Interviewer: The target is nucleoside diphosphate kinase: MSNQEQTFIAVKPDGVQRGLVGNIISRFENRGFKLVAMKLTQPGQAHLEKHYEDLNTKPFFAGLIKYMNSGPICAMVWEGKDAVKTGRTILGATNPLASAPGTIRGDFALDMGRNVCHGSDSVENAKKEIALWFKPEELNQWNHHSAAWIFE

The starting minibinder is: SDPEEELAAIFEVGQQATTPEEKAKVALSMLEHFEENPNDPAIQRFLEDSRANPGEYRREIELMDELMRALRKALQ

All structures and binding outcomes here are computed predictions, with no measurements behind them.

What happens with E to K at binder position 60?

Designer: E60, in helix 4, hydrogen-bonds to the backbone of target M112 and lies near the similarly charged D111. The design ranks lower, so the start remains the running best. Lysine might seem a better neighbor for D111, but no reliable pose emerges, perhaps because the backbone hydrogen bond matters more than the repulsion.

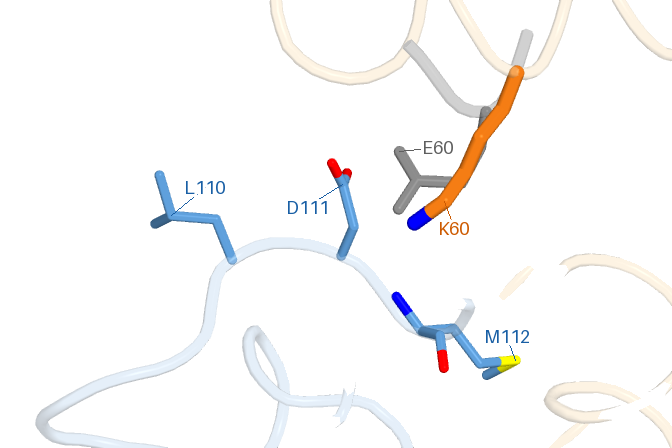
E to K at position 60, with the old side chain gray, the new one orange, and target L110, D111 and M112 blue. Each close-up shows one of several predicted models, with close polar atoms joined by dashes; some don't hold up in repeat predictions, and the text doesn't count them.

Interviewer: And E to D at position 12?

Designer: E12, in helix 1, forms a salt bridge with target K12 and rests against Y67 and G113. The calculation strongly disfavors the replacement and cannot place the binder with confidence. Aspartate keeps the charge but is one carbon shorter, so reach probably matters.

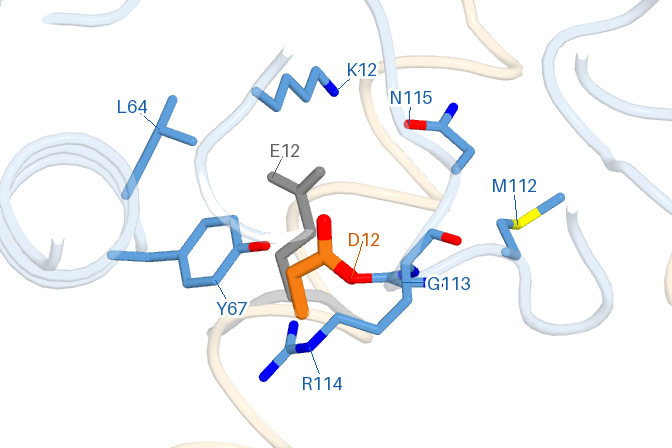
E to D at position 12, overlaid on the earlier pose, with target K12, Y67 and G113.

Interviewer: What about E to D at position 6?

Designer: E6, in helix 1, touches target L55 and F60 and pairs with K58. This design ranks about the same and is not kept. Aspartate retains only the F60 contact, suggesting that the salt bridge is dispensable.

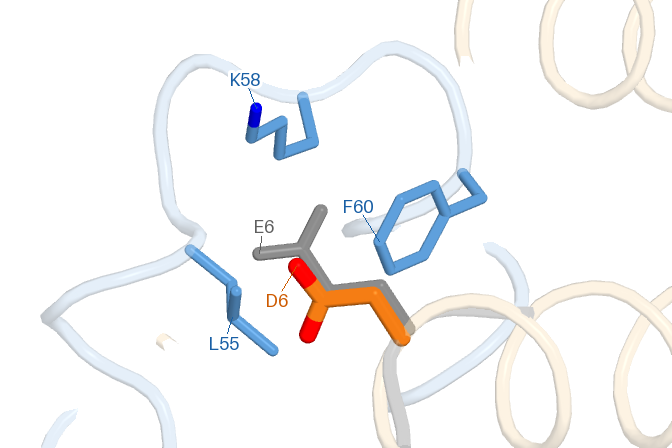
E to D at position 6, with target L55, K58 and F60.

Interviewer: How does E to N at position 4 fare?

Designer: E4 lies against target T94, near the start of helix 1. The design ranks far lower, and its pose is uncertain. Asparagine is both shorter and neutral, and either difference could be responsible.

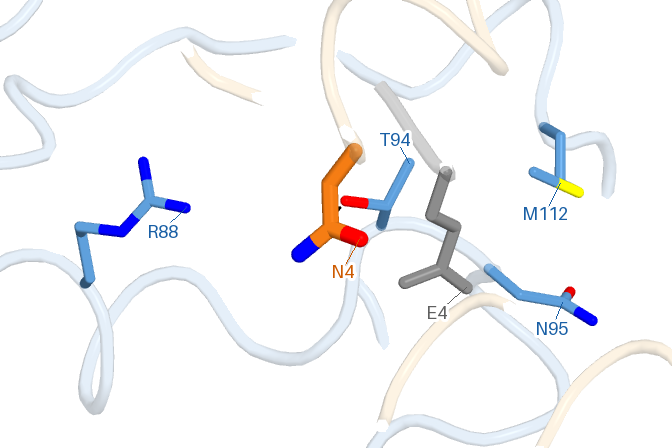
E to N at position 4, with target R88, T94, N95 and M112.

Interviewer: And E to Q at position 4?

Designer: This replaces the same glutamate beside target T94 with an amide of similar length. It also ranks far lower, without a dependable pose. Together, the two amides point to a need for negative charge, although the T94 contact doesn't explain why.

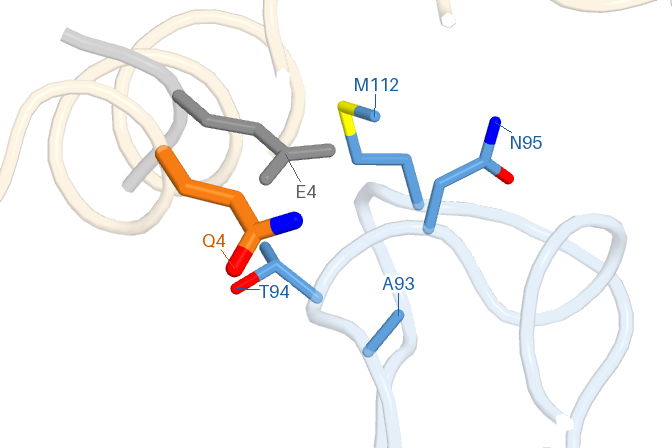
E to Q at position 4, with target A93, T94, N95 and M112.

Interviewer: What does E to W at position 12 do?

Designer: It removes the glutamate that meets target K12, Y67 and G113. The design is strongly disfavored by the calculation, and its contacts are unresolved. Tryptophan cannot form the salt bridge, and its large ring may crowd the site.

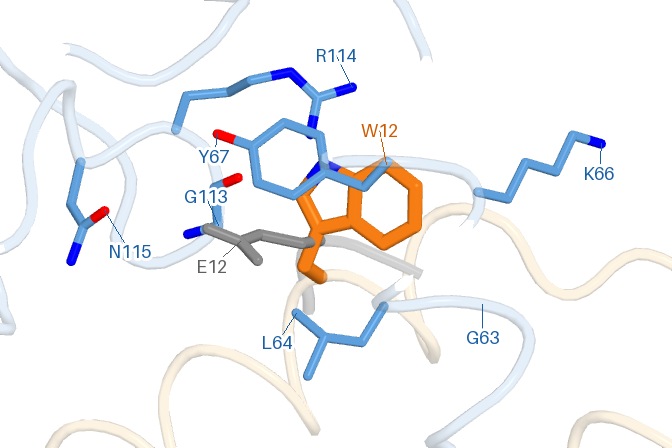
E to W at position 12, with target L64, Y67 and G113.

Interviewer: How about E to Y at position 5?

Designer: E5, in helix 1, makes a salt bridge with target R88. The design ranks far below the running best. No trustworthy pose results, plausibly because a bulky, neutral ring cannot replace the charge pairing with arginine.

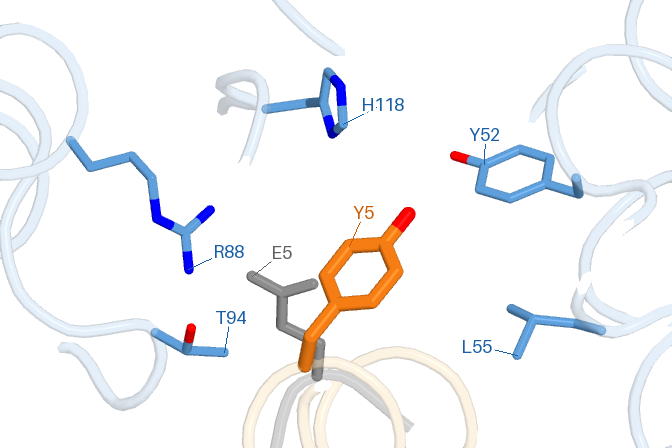
E to Y at position 5, with target Y52, L55 and R88.

Interviewer: And V to T at position 13?

Designer: V13, in helix 1, nestles against target G63 and L64. The replacement ranks far lower, leaving the binder's placement unclear. Threonine has nearly the same shape but trades a methyl for a hydroxyl, which is probably costly to bury on this nonpolar patch.

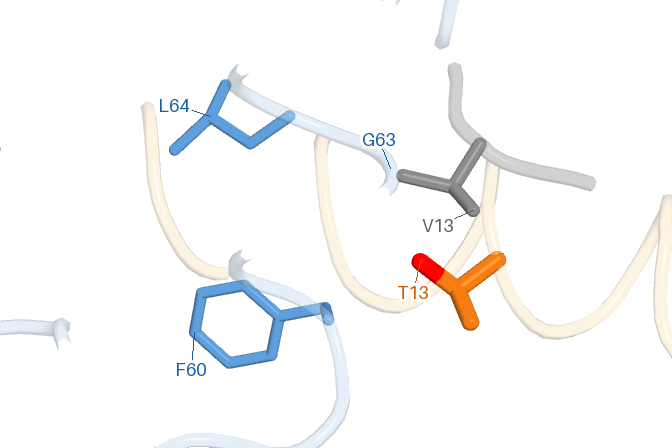
V to T at position 13, with target F60, G63 and L64.

Interviewer: What comes of E to Y at position 12?

Designer: The glutamate being replaced pairs with target K12, alongside Y67 and G113. The calculation strongly disfavors this design and settles on no firm pose. Taken with aspartate and tryptophan, tyrosine suggests that the site needs both glutamate's charge and its length.

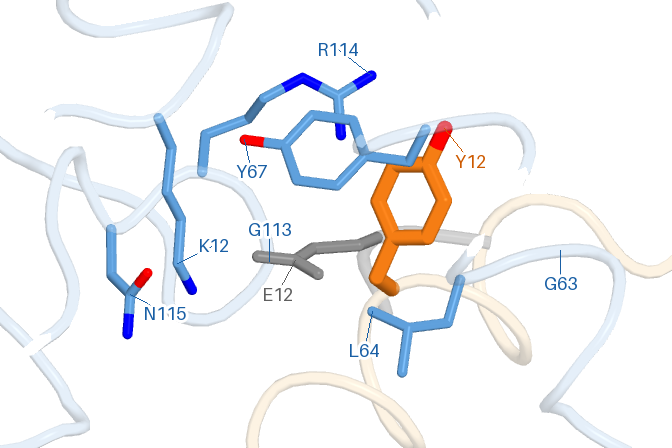
E to Y at position 12, with target K12, Y67 and G113.

Interviewer: What about S to F at position 29?

Designer: S29, in helix 2, only grazes target P59 and F60. The design ranks far lower, with no reliable arrangement to inspect. There may be too little room for a ring, since light contact need not mean open space.

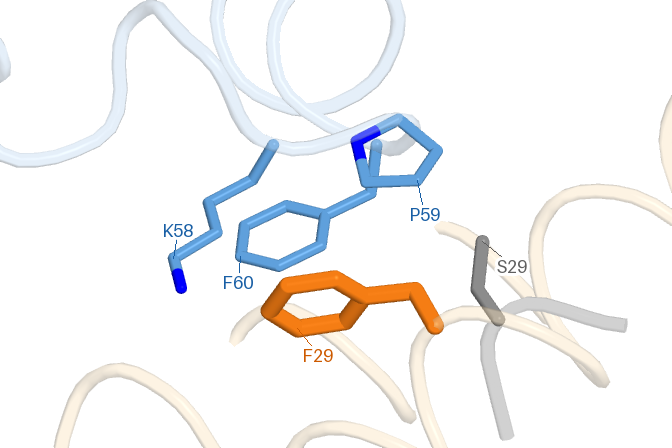
S to F at position 29, with target K58, P59 and F60.

Interviewer: And E to L at position 6?

Designer: E6 contacts target L55, K58 and F60. Leucine is strongly disfavored, so the start is still the running best. The new contacts cannot be assigned confidently. Since aspartate is tolerated without the K58 bridge, acidic or polar character may matter more than that particular pairing.

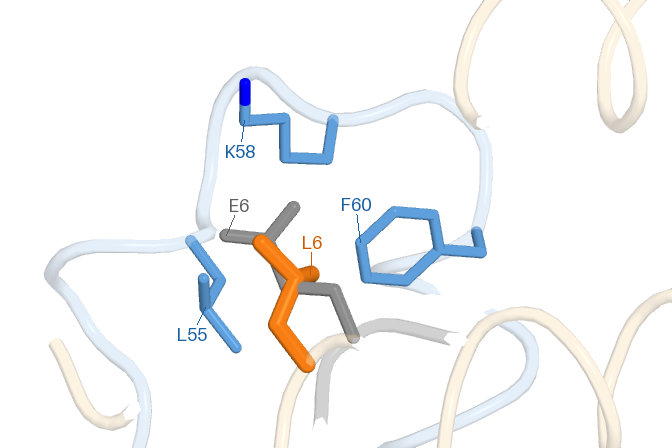
E to L at position 6, with target L55, K58 and F60.

Interviewer: How does Q to F at position 16 fare?

Designer: Q16, in helix 1, leans on target Y67. This design ranks far higher and becomes the running best. F16 contacts target K66 and S70 as well as Y67, and its ring probably covers this helical surface better than a flexible amide does. Elsewhere, binder E4 gains contact with target M112, and binder S29 hydrogen-bonds to the backbone of target F60.

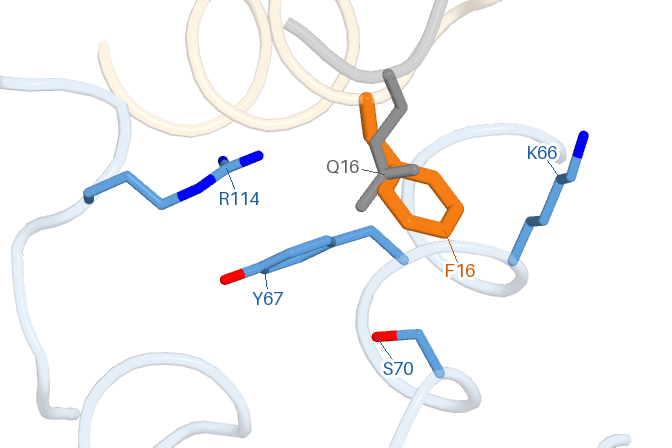
Q to F at position 16, with target K66, Y67 and S70.

Interviewer: With F16 carried forward, what does E to A at position 12 do?

Designer: Here E12 bridges to target K12, touches Y67 and G113, and hydrogen-bonds through its backbone to R114. The design ranks far lower and is dropped. Alanine keeps all of these except the salt bridge, which suggests that the charge pair is glutamate's main contribution. Binder A8 also gains contact with target M112, while binder S29 loses its hydrogen bond.

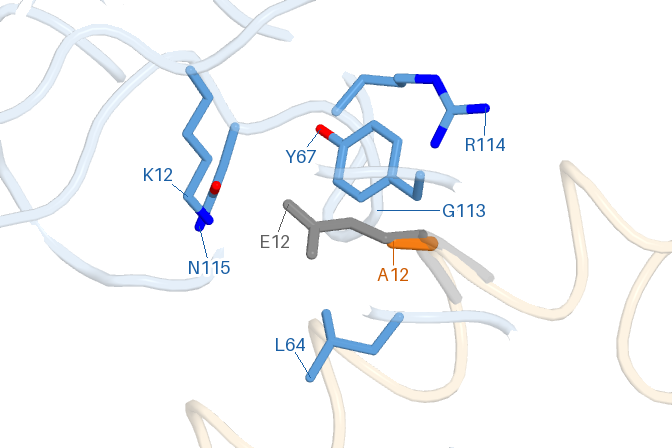
E to A at position 12, with target K12, Y67, G113 and R114.

Interviewer: And I to M at position 10?

Designer: I10, in helix 1, sits against target F60. The replacement is favored by the calculation and joins F16 in the running best. Methionine touches the same ring, and its flexible, unbranched chain may fit it better.

Elsewhere, binder D2 gains a salt bridge with target R88, and binder A8 meets target M112. However, binder E12 approaches the like charge of target D14, binder E6 loses its bridge to target K58, and binder Q15 no longer rests on target G113. These mixed shifts leave the cause uncertain.

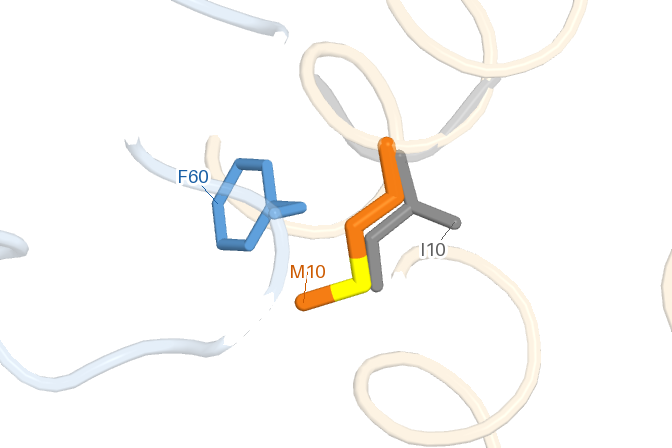
I to M at position 10, with target F60.

Interviewer: What about A to L at position 9?

Designer: In the running best, A9 on helix 1 touches only target F60. The design ranks higher, so L9 is carried forward too. Leucine reaches both F60 and L64, probably filling nonpolar space that alanine leaves empty. Meanwhile, binder E4 loses contact with target M112, and binder E12 moves away from target D14 and loses its backbone hydrogen bond to R114.

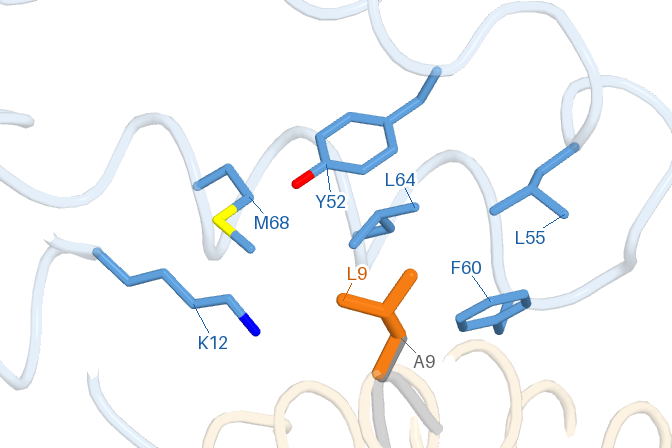
A to L at position 9, with target L55, F60 and L64.

Interviewer: And E to Q at position 56?

Designer: E56, in helix 4, just brushes target L97. The ranking is essentially unchanged, and the running best stays. Glutamine makes the same marginal contact, so the charge here seems to matter little.

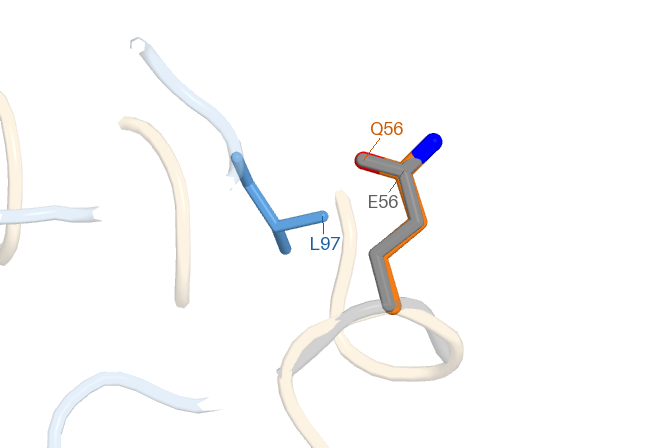
E to Q at position 56, with target L97.

Interviewer: Which design is best overall?

Designer: The one combining A to L at position 9, I to M at position 10 and Q to F at position 16. It ranks far higher than the start, and its interface is predicted with confidence.

Its sequence is: SDPEEELALMFEVGQFATTPEEKAKVALSMLEHFEENPNDPAIQRFLEDSRANPGEYRREIELMDELMRALRKALQ

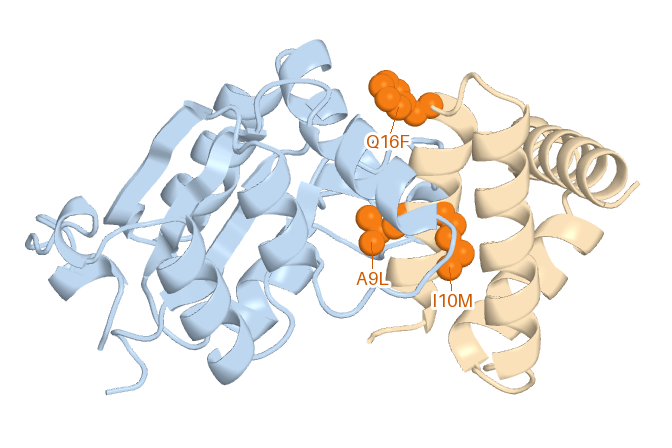
The final complex, with the target pale blue, the binder pale orange, and side chains that differ from the start as orange spheres.

Interviewer: What does this target want from a binder?

Designer: The predictions favor a first helix that combines nonpolar side chains with well-placed acids. Binder L9, M10 and V13 cover the target patch around F60 and L64, while aromatic F16 lies against target K66, Y67 and S70. Glutamate is preferred at binder position 12 for target K12, at position 5 for R88, and at position 4 beside T94. Position 6 accepts either acid.

Binder L7, A8, F11 and F46 surround target M112, though no replacement tests them. At binder position 60, which hydrogen-bonds to that methionine's backbone, glutamate is favored over lysine.

The predictions argue against shortening or neutralizing binder E12, and against amides at position 4, tyrosine at 5, leucine at 6, a hydroxyl at 13 and a bulky ring at 29.